A Nanobody Series Against Ribonuclease P Protein Component 2

The target was ribonuclease P protein component 2 from Natronomonas pharaonis, a subunit of the enzyme that trims precursor tRNA.

Target sequence: MKHLPKHLRPRWRYLAVGLESWPDADIDRRAFQRELWFAAQNLIGDAGSAALDGSVLHFRFEDGDGEAVIRARRGEVDALRAVLATLSTVDGHPLGVVVRGVSGTVRACEEKYIRGPQEGTEERTVAFAGADRPAVVRNDRVTVELSGGPVGATALDIRDN

Starting nanobody, numbered sequentially along its chain: EVQLVESGGGLVQPGRSLTLSCAASGSPFESYWMGWYRQAPGKQRELVAAIIDGEINIADSVKGRFTISRDNAKNSIYLQMNSLRPEDTALYYCARNSGGTFYFLYWGQGTQVTVSS

A model of the two together, with the target as the first chain:
């Protein structure tokens, strides 16, 4: 039987984290995931890492600012918080990690704590810097299209048309 | 199904060399990390060498003596062990992750390396 009844399935928890580094840091998902591997091995060993069963589900990092969603098994959230607390560098760049929140589903986690683009994001035109510009809105975070590329904005920086 | 098959272990004298091989079957290799761990009797399993996102990591205890390499076309990794010492005696495991994870999920059966006179 390939499927287990629902009450016997592993249960998961999802941590949304904010990430900060220097604006020119080139930190991608691979590097973040790699540093998580080393942090877990060093802090909780092989047995602890197996129990944690951690995965990076979503990752975005641009211009020194980013976010991720990390999955751990139920009961292992404190272990994952501890692993995250040991991260101080990625590829020689300083890394600040802040846990924004924990949810029981990816959808709840993303809706509550993730600010960048996701499925179901809204596209619209907003007034920014004195002109109407295309934008992508998700939660309280707005990315505005400019000639030099997209930039992040907050609700205080824009006005609805 | 992912399977990991180690080979190349054996009994060797101190100062000699061995090459361990690990072939993975199943899914394409494109983004997977792989590595070698070892466990001596009565000791915890420890990292020997790994290729994590293309970066080579070698344990300090074997740095300068052991080399890891990867052949993506053959879905294989190798551990070249030179200048073997009795303290290198252990069961050597090949390990592989799954996409997104930051822990090795698939482990081989291990191949025994014994360094003794």
């Amino acid at each position: 039987m390939k499927h287990l009844p629902k009450h016997l399935r592993p249960r998961w928890r999802y941590l949304a984290v904010g990430l900060e580094s220097w604006p020119d840091a080139d930190i991608d998902r691979r590097a973040f995931q790699r540093e998580l591997w080393f942090a877990a091995q060093n802090l909780i060993g092989d047995a602890g890492s197996a129990a944690l069963d951690g995965s990076v589900l979503h990752f975005r990092f641009e211009d020194g600012d980013g976010e991720a969603v990390i999955r751990a098994r139920r009961g292992e959230v404190d272990a994952l918080r501890a692993v995250l607390a040991t991260l101080s560098t990625v590829d020689g760049h300083p890394l600040g990690v802040v846990v924004r929140g924990v949810s029981g589903t990816v959808r709840a986690c993303e809706e509550k704590y993730i600010r960048g683009p996701q499925e179901g994001t809204e596209e619209r035109t907003v007034a920014f810097a004195g002109a109407d510009r295309p934008a992508v809105v998700r939660n309280d975070r707005v990315t505005v299209e400019l000639s030099g590329g997209p930039v992040g904005a907050t609700a205080l920086d824009i006005r609805d048309n | 199904e992912v399977q990991l098959v180690e080979s190349g272990g054996g009994l060797v004298q101190p100062g000699r060399s061995l090459t361990l091989s690990c072939a993975a079957s199943g899914s394409p290799f494109e983004s997977y990390w792989m590595g070698w761990y070892r466990q001596a009797p009565g000791k915890q399993r420890e990292l020997v060498a790994a290729i994590i996102d293309g970066e080579i990591n070698i344990a300090d205890s074997v740095k300068g003596r052991f080399t890891i390499s990867r052949d993506n076309a053959k879905n294989s990794i190798y551990l070249q062990m030179n200048s073997l010492r009795p303290e290198d005696t252990a069961l050597y495991y090949c390990a592989r992750n799954s996409g997104g994870t930051f822990y090795f999920l698939y482990w081989g059966q291990g191949t025994q390396v014994t360094v003794s006179s």

The site comprised a target helix bearing Arg30, Gln33, Arg34, Trp37 and Phe38, a second helix around Ser49, and a loop leading into the strand at Val56. All structures and binding outcomes were computed, not measured.

The first variant put aspartate in place of the binder's Gly54, which had no steady target contact, and lysine in place of its Leu105, which grazed target Asp53. With this pair, predicted binding ended up better, and the variant became the incumbent, the design on which further mutations were made. Asp54 found no steady partner and Lys105 lay near the like charge of target Arg71. The gain may have been indirect, since binder Phe102 now reached target Leu52 and binder Tyr103 hydrogen-bonded to target Asp53. Neither mutation could be credited alone.

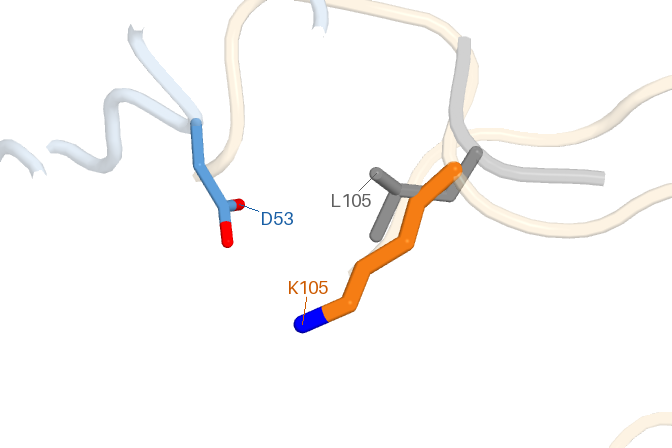
Lysine (new, orange) in place of Leu105 (old, gray), with target Asp53 (blue). Dashes in these pictures mark polar contacts in a single prediction; some don't hold up in repeat predictions, and the text doesn't count them.

Next came glutamine in place of Trp33, a CDR1 residue resting against target Gln33, Arg34 and Trp37. With it included, the binder was predicted to fall far short of the incumbent. Glutamine only brushed those residues, suggesting that the broad indole ring supplied packing this design needed.

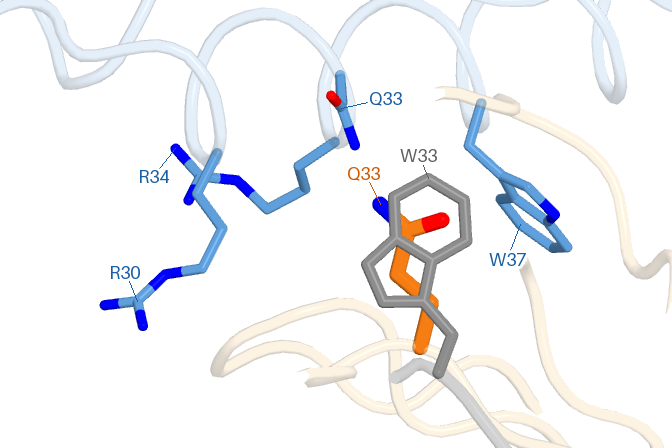
Glutamine in place of Trp33, with target Arg30, Gln33, Arg34 and Trp37.

A CDR3 variant combined tyrosine in place of Ser98, which grazed target Gln33, with serine in place of Gly100, whose backbone paired with that of target Val56. The pair was predicted to leave binding about unchanged and was not kept. Ser100 added hydrogen bonds to target Gln33 and Val56, but Tyr98 found no partner, and a lost salt bridge between binder Asp53 and target Arg30 perhaps offset any benefit.

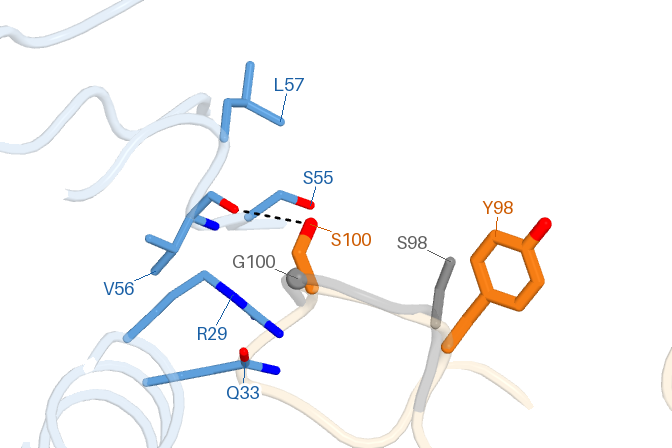
Serine in place of Gly100 and tyrosine in place of Ser98, with target Gln33 and Val56.

Asparagine in place of Trp33 and phenylalanine in place of Gly100 altered the helix and strand contacts together. Following these mutations, the binder was expected to hold about as tightly as the incumbent, which stayed. The pose shifted: Asn33 packed only against target Trp37, while Phe100 kept the backbone pairing and reached target Arg29, Val136, Thr143 and Glu145. New packing may have balanced what was lost.

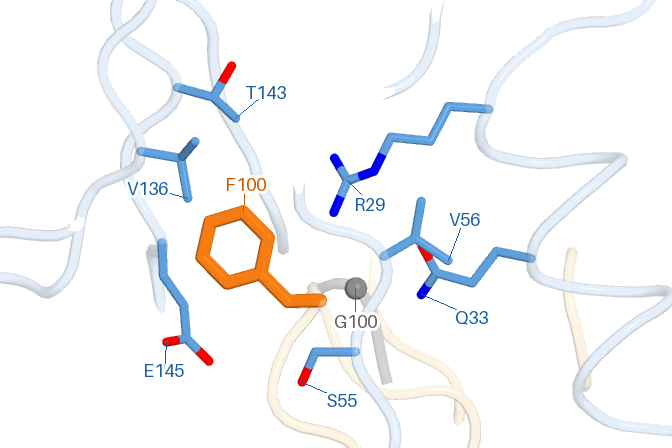
Phenylalanine in place of Gly100, old binder overlaid on the new pose, with target Arg29, Val136, Thr143 and Glu145.

Serine in place of Tyr103 removed a CDR3 ring that lay against target Ser49, Ala50 and Asp53 and hydrogen-bonded to the last. Compared with the incumbent, this variant showed a large loss of predicted affinity. Serine retained only the Ser49 contact, and binder residues 100 and 101 lost backbone hydrogen bonds, so the ring probably helped seat the loop.

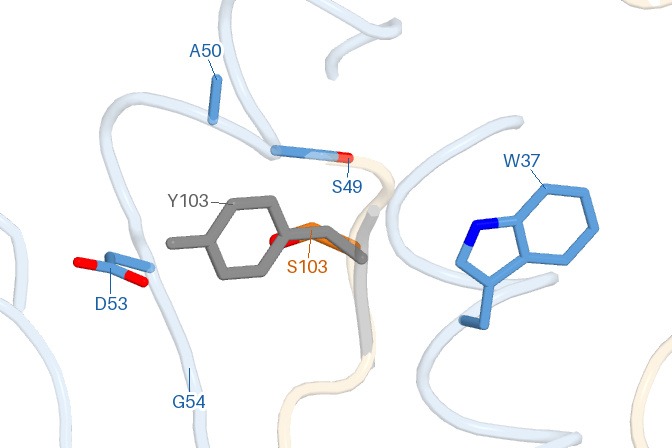
Serine in place of Tyr103, with target Ser49, Ala50 and Asp53.

Glycine in place of Phe102 came with asparagine in place of Lys105. The phenylalanine had nestled among target Leu36, Trp37, Leu52, Val56 and Ile70, and the lysine had sat near target Arg71. This binder ended up far worse in the predictions, with no reliable pose. Emptying a hydrophobic pocket was the likely cause, although the two mutations were not separated.

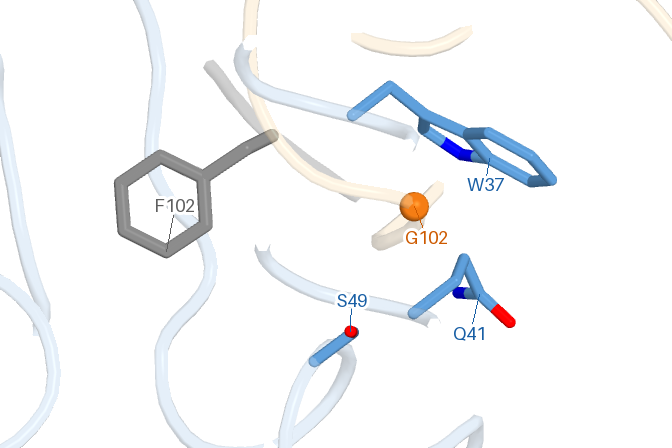
Glycine in place of Phe102, old binder overlaid on the new pose, with target Trp37, Gln41 and Ser49.

Arginine in place of Gly100 added a long side chain where there had been only backbone pairing with target Val56. With arginine included, the binder was predicted to outbind the incumbent, and succeeded it. Arg100 kept the pairing, hydrogen-bonded to target Gln33 and the backbone of Val56 and Leu57, and packed against target Arg29 despite their like charges. These contacts, or a less flexible backbone, may have steadied the loop.

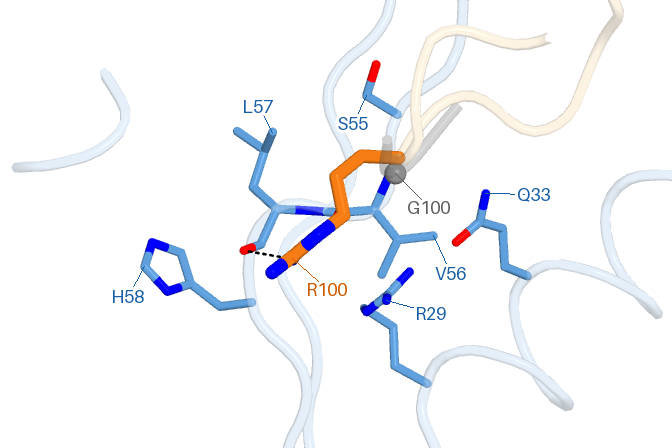
Arginine in place of Gly100, with target Arg29, Gln33, Val56 and Leu57.

Glutamate in place of Arg100 then reversed the charge beside target Arg29 and the strand. The calculations left binding about unchanged, and arginine stayed. Glu100 lay against target Ser55 and preserved the Val56 pairing, which suggested that neither positive charge nor arginine's extra hydrogen bonds were essential.

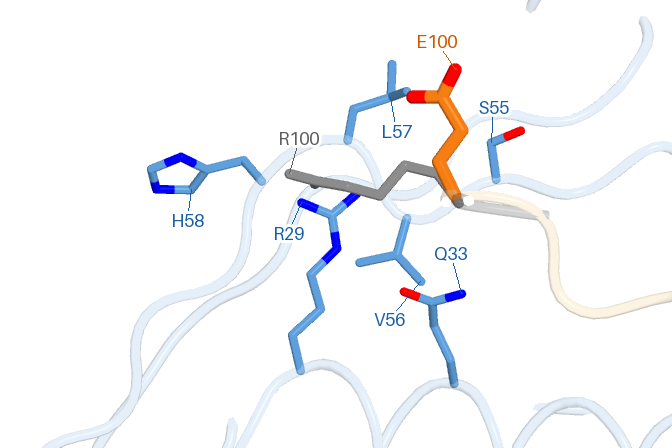
Glutamate in place of Arg100, with target Arg29, Ser55 and Val56.

Histidine in place of Phe102 changed only the ring lodged among target Leu36, Leu52 and Ile70. Following this mutation, the binder was expected to bind far less tightly. It could not be placed with confidence, and presumably the smaller, polar imidazole suited the hydrocarbon lining poorly.

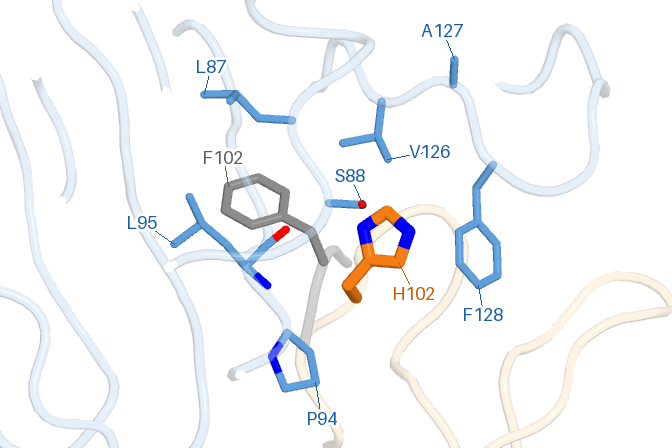
Histidine in place of Phe102, old binder overlaid on the new pose, with target Leu87, Leu95 and Phe128.

Glutamine in place of Trp33 was tried again, now alongside Arg100, where the tryptophan still covered target Gln33, Arg34 and Trp37. Relative to the incumbent, the variant showed a gain in predicted affinity and was carried forward. The new glutamine hydrogen-bonded to the backbone of target Gln33 and packed against Trp37, while binder Asp54 gained a salt bridge to target Arg34. Only Arg100 distinguished this variant from the earlier glutamine one, so an altered CDR3 may have let the smaller residue and CDR2 settle against the helix.

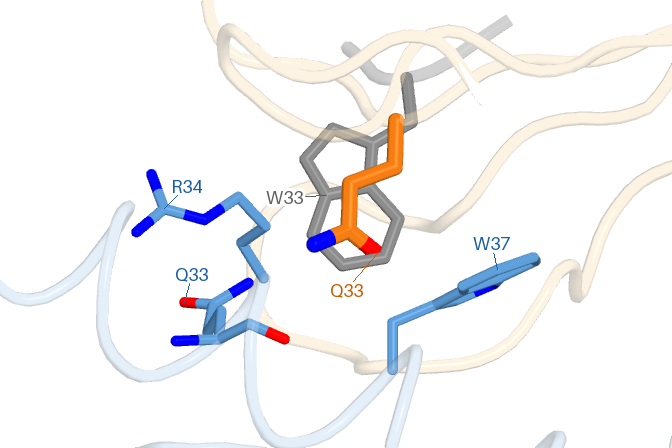
Glutamine in place of Trp33, with target Gln33, Arg34 and Trp37.

Histidine in place of Glu30 changed a CDR1 residue with no lasting target contact. Predicted binding ended up probably worse. Histidine made no steady contact either, and although binder Asp54 lost its bridge to target Arg34, the contacts did not reveal why.

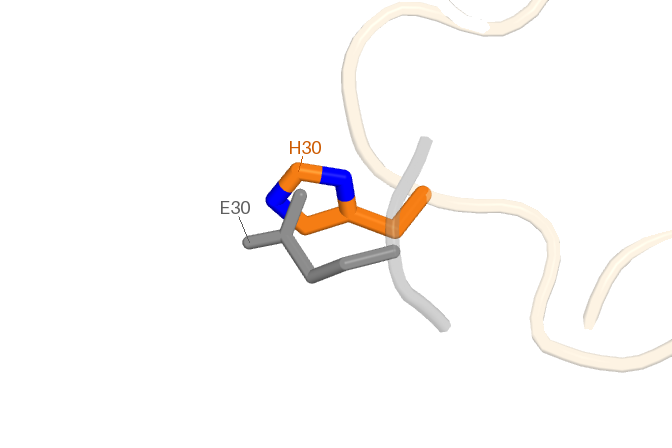
Histidine in place of Glu30, with no target residue near enough to draw.

Tyrosine in place of Phe102 added a hydroxyl to the ring enclosed by target Leu36, Leu52, Val56 and Ile70. Carrying it, the binder was predicted to underperform the incumbent by a wide margin. No dependable pose emerged, and the pocket likely lacked room or a hydrogen-bond partner for the hydroxyl.

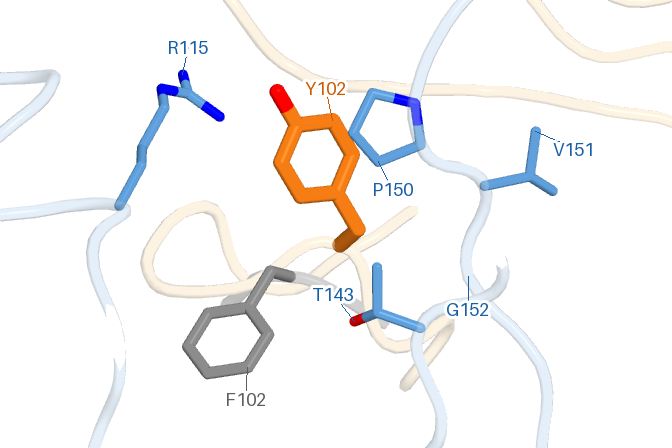
Tyrosine in place of Phe102, old binder overlaid on the new pose, with target Arg115, Thr143 and Pro150.

Histidine in place of Tyr103 exchanged the ring lying on target Ser49, Ala50 and Asp53. This was predicted to leave binding much the same, and tyrosine was retained. Histidine reproduced both the packing and the hydrogen bond to target Asp53, so either polar ring apparently served.

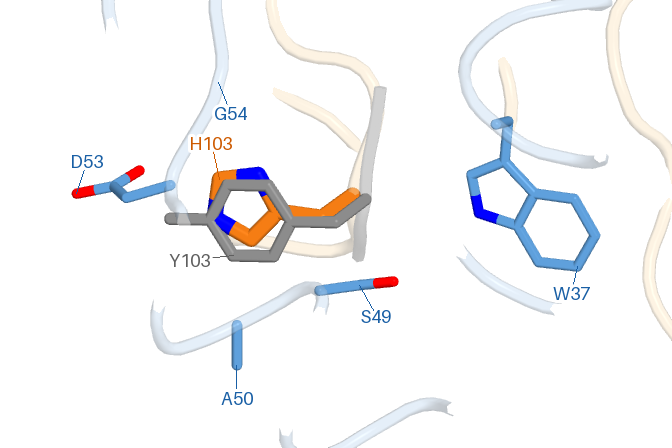
Histidine in place of Tyr103, with target Ser49, Ala50 and Asp53.

Methionine in place of the binder's Gln33 removed the amide bonded to the target's helix backbone beside Trp37. After this mutation, the binder was expected to hold about as tightly as the incumbent, which remained. Methionine lay against target Gln33 and Trp37, seemingly trading a hydrogen bond for comparable packing.

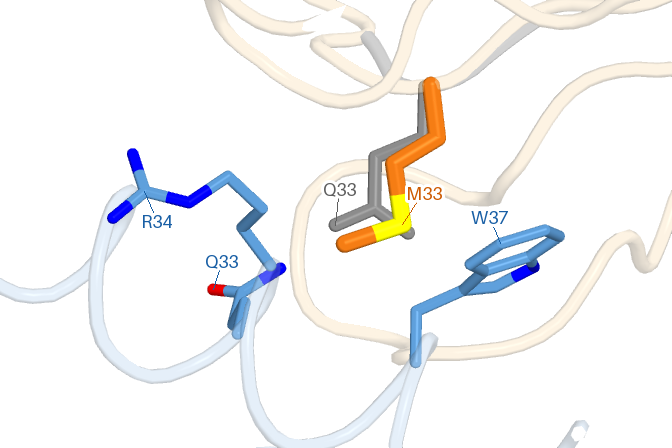
Methionine in place of binder Gln33, with target Gln33, Arg34 and Trp37.

Serine in place of Tyr103 returned in the newer background, again removing the ring from target Ser49, Ala50 and Asp53. Against the incumbent, it showed a large loss of computed affinity. Serine merely skimmed the surface and binder Gln33 lost its helix contacts, again suggesting that the ring supported the wider interface.

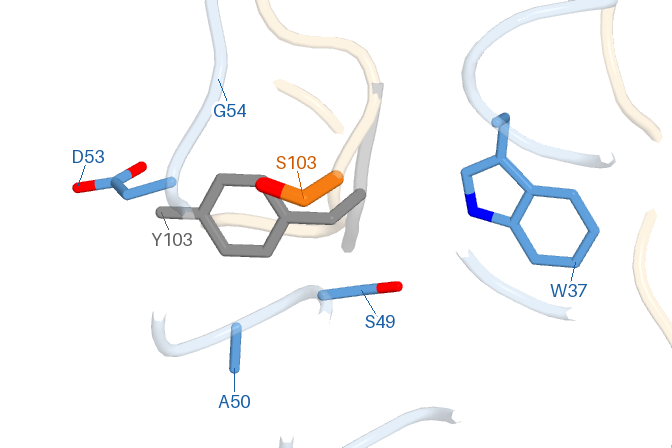
Serine in place of Tyr103, with target Trp37, Ser49, Asp53 and Gly54.

Threonine in place of Ser31, which had no steady contact, accompanied arginine in place of Tyr103, the partner of target Asp53. Modelled binding ended up far worse, without a trustworthy pose. A flexible cation may have been a poor substitute for the ring, though threonine's share was unknown.

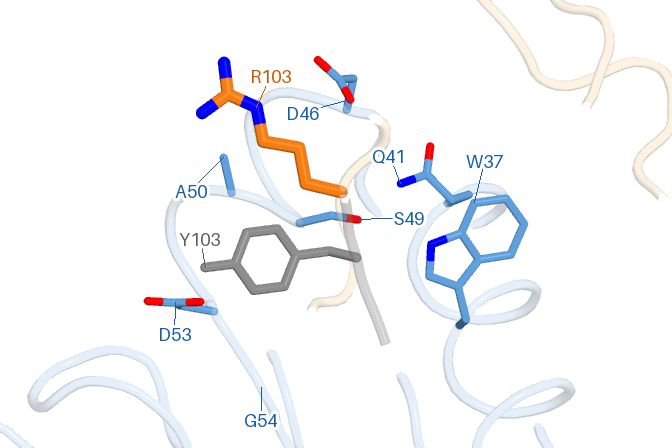
Arginine in place of Tyr103, with target Asp46, Ser49, Ala50 and Asp53.

Glutamate in place of binder Asp53, which formed salt bridges with target Arg30 and Arg34, was paired with glutamine in place of Thr101, whose backbone bonded to target Gln33. With both included, the binder was predicted to trail far behind the incumbent. Gln101 kept its backbone bond, whereas Glu53 touched both arginines without bridging either, and binder Asp54 lost its bridge too. The longer acid may have misplaced the charge, but neither mutation was tested alone.

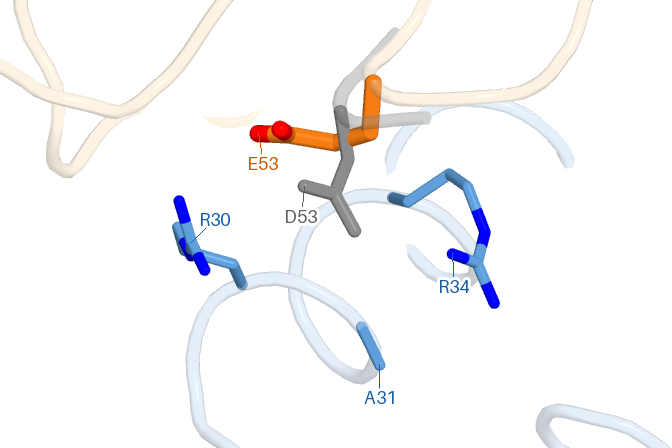
Glutamate in place of binder Asp53, with target Arg30, Ala31 and Arg34.

The best design overall carried Gln33, Asp54, Arg100 and Lys105, and was predicted to bind far better than the start, with a confidently modelled interface.

Final sequence: EVQLVESGGGLVQPGRSLTLSCAASGSPFESYQMGWYRQAPGKQRELVAAIIDDEINIADSVKGRFTISRDNAKNSIYLQMNSLRPEDTALYYCARNSGRTFYFKYWGQGTQVTVSS

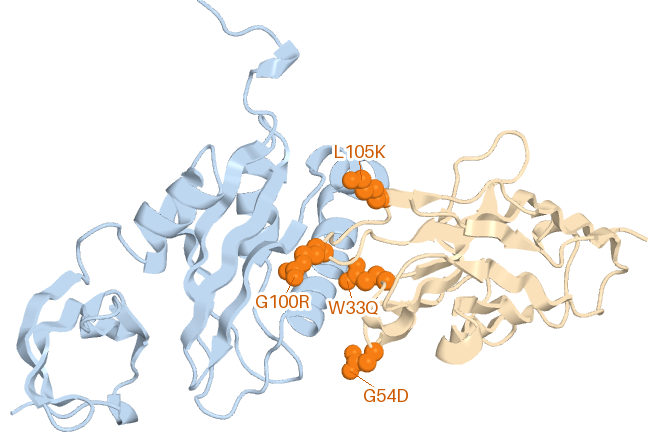
The final complex, target pale blue and binder pale orange, with side chains that differ from the start as orange spheres.

The predictions favored a binder anchored through CDR3, with phenylalanine at 102 in the hydrophobic pocket and a hydrogen-bonding ring, tyrosine or histidine, at 103. Position 100 paired its backbone with target Val56, where arginine improved on glycine and glutamate did about as well as arginine. Along the helix, the favored design set aspartates at binder positions 53 and 54 against the target's arginines. Glutamine or methionine suited binder position 33 beside target Trp37, although glutamine surpassed tryptophan only with Arg100 present. The changes to avoid were a smaller or more polar residue at 102, serine at 103 and, less certainly, arginine at 103 or a longer acid at 53.